The target is a ParB/Sulfiredoxin domain-containing protein from Anaerolineae.

Target sequence, possibly a single domain: MLSLVTRRRPHLLPLDELARNIQPDQVAYLGLQDVPLKNIVGSAGRHRDYTQRFSPCVSDERSKERWRLIYTLAVSGAGFPPIEVYQWGDDYFVQNGHHRVSVAAHLGWSVIQAHVTLLPAPFPANVLFTQQLH

Starting nanobody (VHH), numbered sequentially along the chain: QVQLVESGGGLVQAGDSLRLSCAASGRKVILHEMGWFRQAPGKERERVASIKVSFGGTDYADSVKGRFTISRDNAKRTLYLQMNTLKPEDTAVYYCAAKDMFDDDYWGQGTQVTVSS

Modelled complex:
Amino acid sequence: MLSLVTRRRPHLLPLDELARNIQPDQVAYLGLQDVPLKNIVGSAGRHRDYTQRFSPCVSDERSKERWRLIYTLAVSGAGFPPIEVYQWGDDYFVQNGHHRVSVAAHLGWSVIQAHVTLLPAPFPANVLFTQQLH
Amino acid sequence: QVQLVESGGGLVQAGDSLRLSCAASGRKVILHEMGWFRQAPGKERERVASIKVSFGGTDYADSVKGRFTISRDNAKRTLYLQMNTLKPEDTAVYYCAAKDMFDDDYWGQGTQVTVSS
């Protein structure tokens, strides 16, 4: 029953479906950056586990406890470790730290600290693979 | 596809050092994390050490901290484990492992490390 409702929820954008042919020599680690939450749009491998607002689609007790721990770290001033993302164009896809993004969004943060790995740019919006025919 | 091949295992005496290597071959796969796991007879496989490919962040099991060092050569796509001050309890099959950007796991065949007292 929940699987039917879950299939109708908006999910994070799936990097593995959008960027299949990227080679290892085409990526570059950019270092630690503050990344705008508004530009975090997807996930590298866990797009089905979260909504587009990084709410868990399935929330068990262990997941709730992890979320609360991260929340406590955030509000106590201790902070939590930087997340890990891939940058694709102006968008970011989470490799690690989905709960940390969820907590940051809940707290109304505008940015989150991340280790950023740059992917080759997507095709420009005005470029076509083939000429329009017909 | 990533193929992982371990080398450098062997029989040594307590207090000795060994360096394990893991060569990653293949193409079209971006790895985000690599690590070493070990399994002793009759025990569950356990994580020994891991390293993040992008920024080099490392993590170690408590039992090996200060004795083992994980490192990587980006140019050669090779993972290393320097194991110093070996103890009989370090005796195990050591496995190289990797996780790609889409969280798919890859495992080597393992290399035996035996530490005699």

Every structure and binding change described here is a computed prediction, not a measurement.

M101L is predicted to be a large loss for binding. In the incumbent, the best design so far, CDR3 Met101 packs against the target's Leu15, Tyr86 and Leu119 and makes a backbone hydrogen bond to Gln95. The variant has no dependable placement on the target. Leucine is also hydrophobic, so shape is the likely problem: methionine's slender, flexible chain may fit where a branched one cannot.

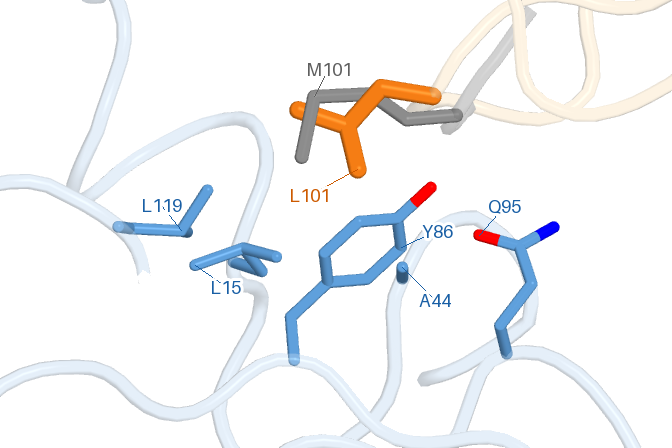
M101L near target Leu15, Tyr86, Gln95 and Leu119, with the old side chain gray, the new one orange and target residues blue. Here and below, any dashes link polar atoms that lie close in one sampled model; a bond that most other predictions lack is treated as absent in the text.

With the incumbent as the baseline, K28V sharply lowers predicted affinity. Lys28 in CDR1 only grazes the target's Ile22, Gln23 and Pro24, yet with valine the binding geometry becomes uncertain. Such light contacts do not explain the drop, though valine's branching next to the backbone might disturb the loop.

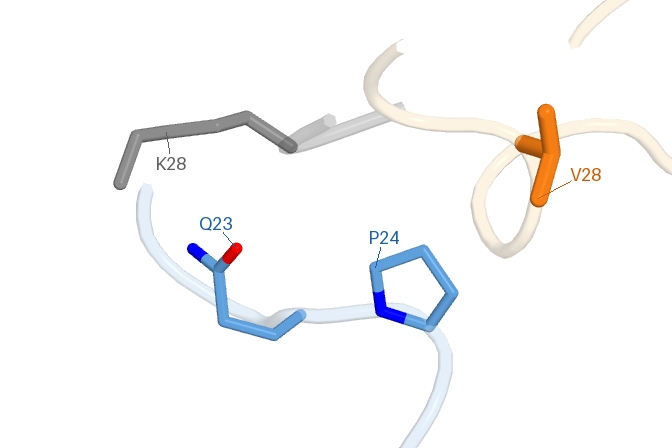
K28V, laid onto the incumbent's pose, beside target Gln23 and Pro24.

There is reason to expect that V29F+M101I makes binding much weaker. The binder's Val29, in CDR1, just brushes target Pro24, while Met101 sits among target Leu15, Tyr86 and Leu119. No reliable complex emerges. Isoleucine may share leucine's difficulty at position 101, but its effect cannot be separated from that of the bulky phenylalanine.

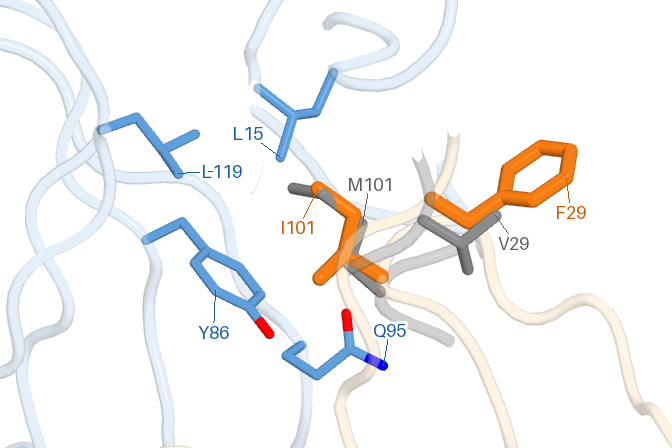
V29F+M101I with target Leu15, Tyr86, Gln95 and Leu119.

The predicted binding change for I30Q is a large decrease. Ile30 in CDR1 rests on the target's Ile22, Gln23, Pro24 and Val27, whereas the glutamine variant finds no convincing fit. This patch is mostly nonpolar, and an amide placed there would probably give up its water without finding good hydrogen-bond partners.

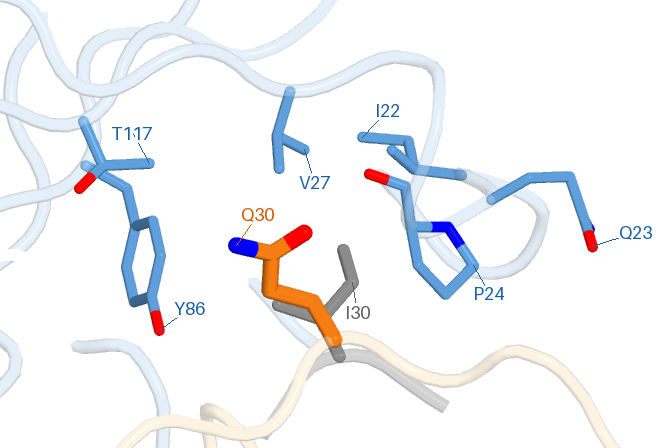
I30Q, laid onto the incumbent's pose, among target Ile22, Gln23, Pro24, Val27, Tyr86 and Thr117.

D100L moves predicted affinity down. Aspartate and leucine at this CDR3 position both make only glancing contact with target Gln95. Elsewhere, the binder's His32 gains packing and a hydrogen bond with target Glu84, so the contacts do not account for the loss. Possibly the aspartate supports the loop's shape, or leucine is left exposed to solvent.

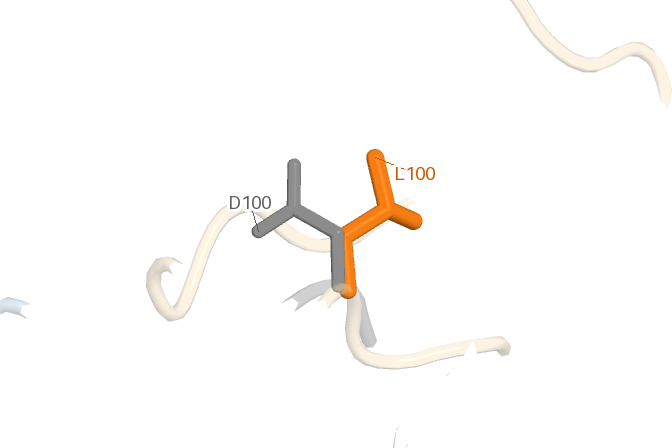
D100L, with no target residue close enough to be drawn.

F55N is predicted to be strongly affinity-reducing. Phe55 in CDR2 lies against Tyr29, Glu84 and His115, all on target strands, and with asparagine the binder has no well-defined position. A small amide presumably cannot replace the broad, flat surface that a ring offers to the target's tyrosine and histidine.

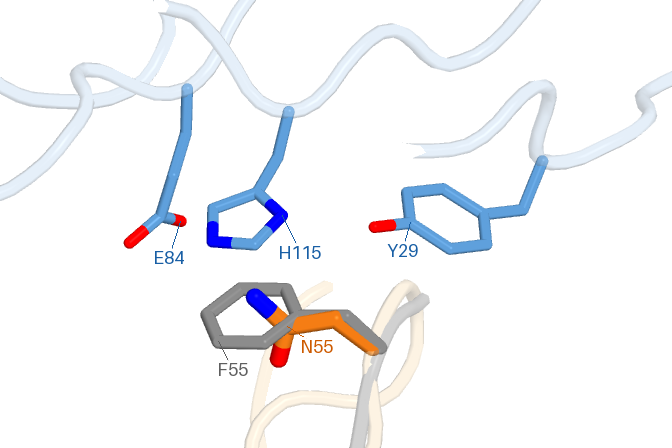
F55N, laid onto the incumbent's pose, near target Tyr29, Glu84 and His115.

H32N+F102R is a predicted loss for binding. Asn32 in CDR1 keeps the histidine's packing on target Gln95. In CDR3, Phe102 contacts the target's helical Leu15 and Asp16, but arginine retains only Asp16, with no salt bridge despite the opposite charges. The binder's Ser54 gains a hydrogen bond to target Thr117, while its Met101 loses the backbone bond to Gln95. That broken bond and the lost hydrophobic contact plausibly outweigh the gain, although neither substitution is tested alone.

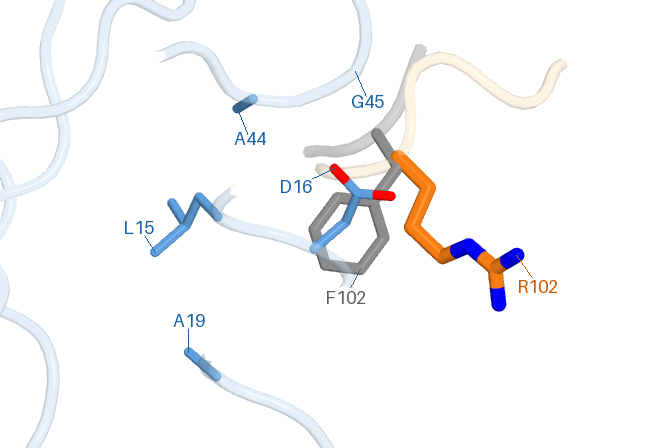
F102R near target Leu15, Asp16 and Ala19.

Relative to the incumbent, S54G+F55Y lowers predicted affinity. In the incumbent's CDR2, Ser54 touches target Tyr29 and Phe55 covers Tyr29, Glu84 and His115. The variant's placement is too uncertain to read contacts from. Tyrosine preserves the ring, while glycine removes a side chain and may loosen the loop, but this pair alone cannot show which matters.

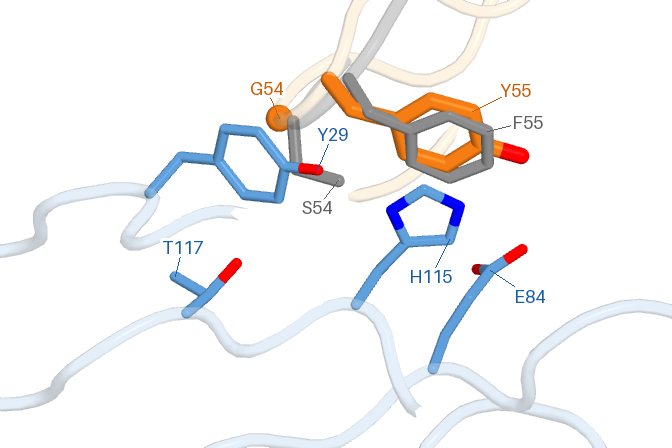
S54G+F55Y with target Tyr29, Glu84, His115 and Thr117.

H32R+M101L can be expected to make binding much weaker. It replaces His32, which leans on target Gln95, and Met101, which hydrogen-bonds to the same residue through the backbone. No trustworthy pose results. Since M101L already causes a large predicted loss by itself, all this shows about arginine is that it does not rescue the leucine.

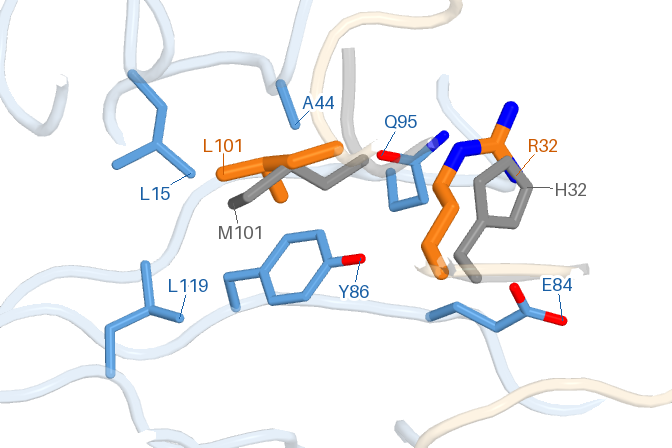
H32R+M101L near target Leu15, Glu84, Tyr86, Gln95 and Leu119.

For S54A, the computed change in binding is essentially none, and the incumbent stays. Alanine packs on target Tyr29 just as serine does. The hydroxyl therefore seems dispensable, and a methyl group is enough to maintain this CDR2 contact.

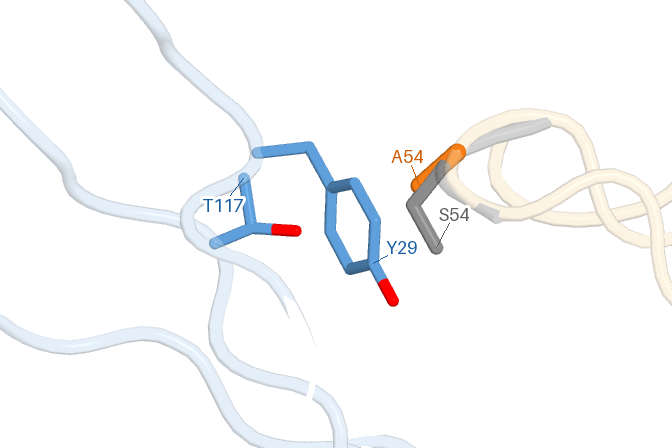
S54A beside target Tyr29 and Thr117.

F55M sends predicted affinity far down. The ring's packing on target Tyr29, Glu84 and His115 gives way to an unresolved binding geometry. Methionine is hydrophobic and fairly large, so this result, together with F55N, suggests that the site wants a rigid aromatic face and that nonpolar bulk is insufficient.

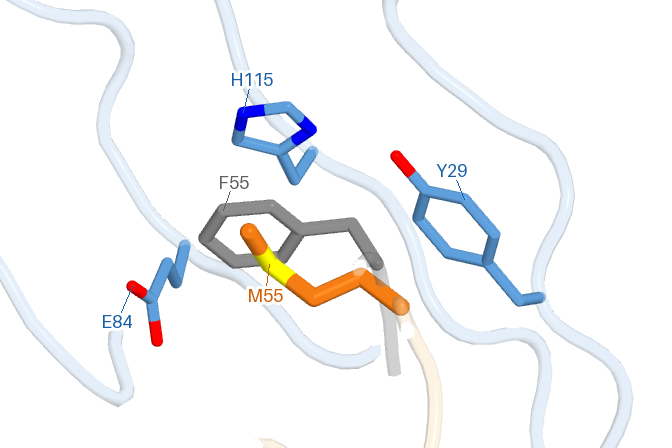
F55M near target Tyr29, Glu84 and His115.

The prediction marks I30H+F102Y as strongly affinity-reducing. Ile30 normally meets the target patch around Ile22, Pro24 and Val27, and Phe102 meets target Leu15 and Asp16. The variant cannot be placed with confidence. A polar imidazole at position 30 could be unwelcome for the same reason as glutamine, though the added hydroxyl at 102 may also contribute.

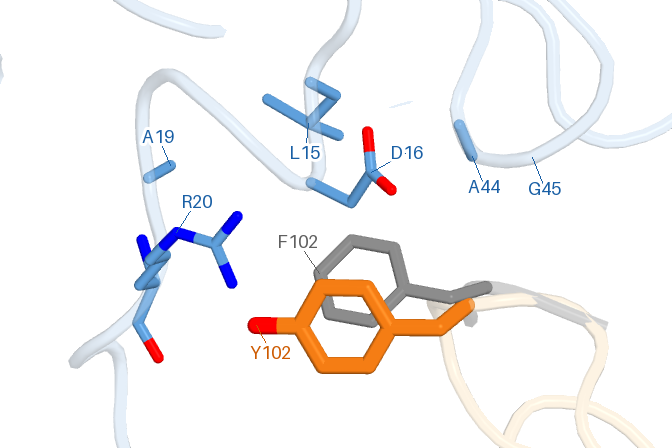
F102Y, laid onto the incumbent's pose, near target Leu15, Asp16, Ala19 and Arg20.

V29Y+F55D is a large predicted loss for binding. The binder's Val29 has only a marginal contact with target Pro24, whereas Phe55 is well seated on target Tyr29, Glu84 and His115. The variant leaves the pose in doubt. Aspartate removes the ring and would bring negative charge close to Glu84, a likely liability, but the tyrosine's share is unknown.

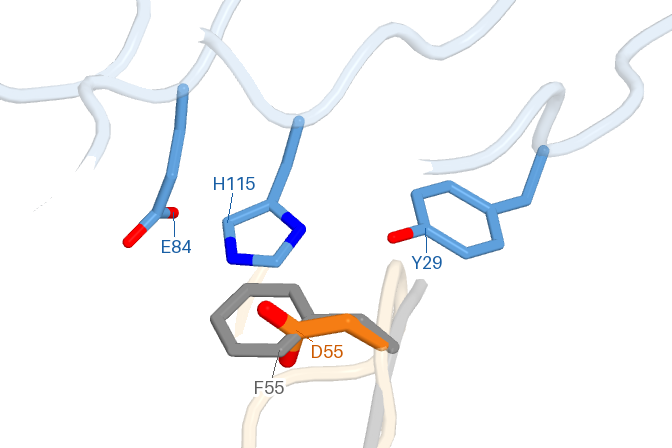
F55D, laid onto the incumbent's pose, near target Tyr29, Glu84 and His115.

Against the incumbent, K28P raises predicted affinity. Lysine's faint contacts with target Ile22, Gln23 and Pro24 are exchanged for definite packing of proline on Pro24. Proline offers a compact nonpolar ring and restricts the backbone, which may hold CDR1 in a suitable shape. The contrast with K28V suggests that simply removing the charge is not the explanation. This variant becomes the incumbent.

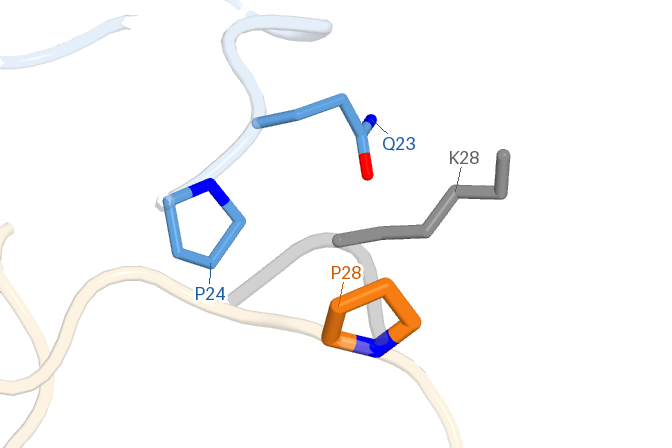
K28P beside target Gln23 and Pro24.

There is reason to expect that I30V makes binding stronger. Valine keeps isoleucine's packing on target Ile22, Pro24 and Val27 but gives up Gln23. The binder's Met101 also changes partners, gaining target Ile22 and losing Leu15. Unlike glutamine, valine preserves the nonpolar character, and being a carbon shorter than isoleucine may let CDR1 and CDR3 settle together around Ile22. The incumbent now carries K28P+I30V.

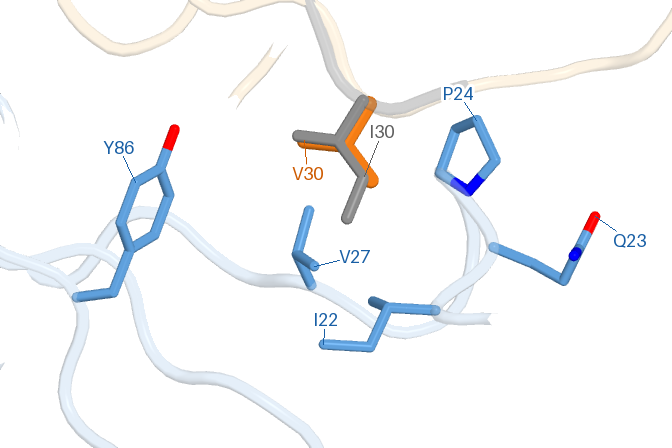
I30V among target Ile22, Gln23, Pro24, Val27 and Tyr86.

The predicted binding change for V29I is negligible, and it is not carried forward. Like valine, isoleucine only skims target Pro24. This CDR1 side chain appears peripheral to the interface, so the extra carbon finds nothing useful to cover.

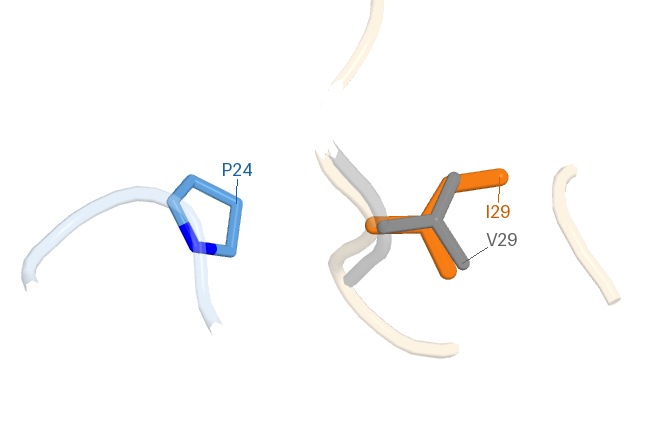
V29I beside target Pro24.

S54F+F55Y moves predicted affinity up. Where Ser54 reaches only target Tyr29, Phe54 spreads across Val27, Tyr29, Tyr86 and Thr117, apparently covering surface that a small residue leaves open. Tyr55 keeps the ring's packing on target Tyr29, Glu84 and His115 and adds a hydrogen bond to Glu84. Because F55Y accompanies a predicted loss when paired with glycine, the residue at 54 evidently matters, but neither substitution's separate benefit is established. Both join the incumbent.

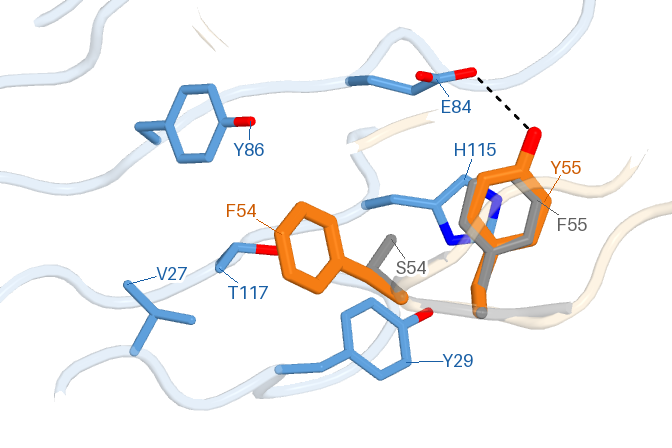
S54F+F55Y with target Val27, Tyr29, Glu84, Tyr86, His115 and Thr117.

P28I+Y55I is predicted to be strongly affinity-reducing. It removes both the proline that rests on target Pro24 and the tyrosine that packs on target Tyr29, Glu84 and His115 and hydrogen-bonds to Glu84. No credible arrangement of the complex remains. The substitutions echo K28V and F55M, respectively, so either could be responsible, and the incumbent stands.

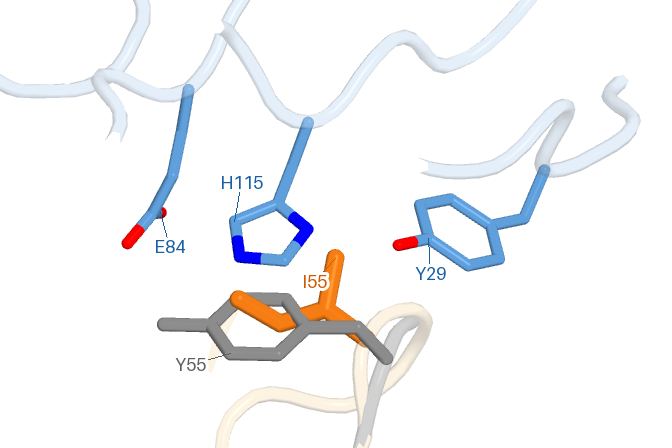
Y55I, laid onto the incumbent's pose, near target Tyr29, Glu84 and His115.

The best design overall carries K28P+I30V+S54F+F55Y. It is predicted to bind far better than the starting nanobody, although confidence in its interface is only moderate.

Final sequence: QVQLVESGGGLVQAGDSLRLSCAASGRPVVLHEMGWFRQAPGKERERVASIKVFYGGTDYADSVKGRFTISRDNAKRTLYLQMNTLKPEDTAVYYCAAKDMFDDDYWGQGTQVTVSS

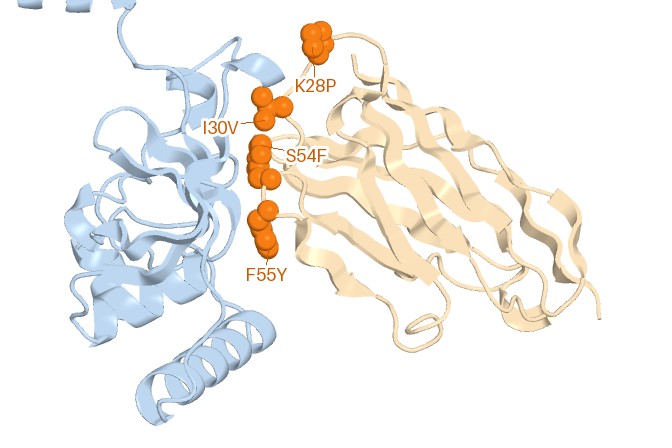
The whole final complex, with the target pale blue, the binder pale orange and side chains that differ from the start as orange spheres.

On the target's strands, the predictions favor a pair of aromatic residues from CDR2: Phe54 over target Val27, Tyr29, Tyr86 and Thr117, and Tyr55 against Tyr29, His115 and Glu84. The acidic Glu84 accepts a hydrogen bond from that tyrosine and forms a salt bridge with the binder's Lys52, which is never varied. Around target Ile22 and Pro24, they favor compact nonpolar residues from CDR1, with Pro28 on Pro24 and Val30 on both.

In CDR3, the favored residues are a flexible, unbranched Met101 against target Ile22, Tyr86 and Leu119, and Phe102 on Leu15 and Asp16, although the latter is only ever changed alongside other substitutions. Target Gln95 serves as a polar anchor, with hydrogen bonds in the final model from the binder's His32, Asp103 and the Met101 backbone.

The predictions argue against non-aromatic residues at binder position 55, branched ones at 101, polar ones at 30, valine at 28 and leucine at 100. Small changes such as S54A and V29I offer no predicted benefit. Above all, they favor matching shape as well as hydrophobicity, since exchanging one nonpolar side chain for another can either improve the modelled interface or unsettle it entirely.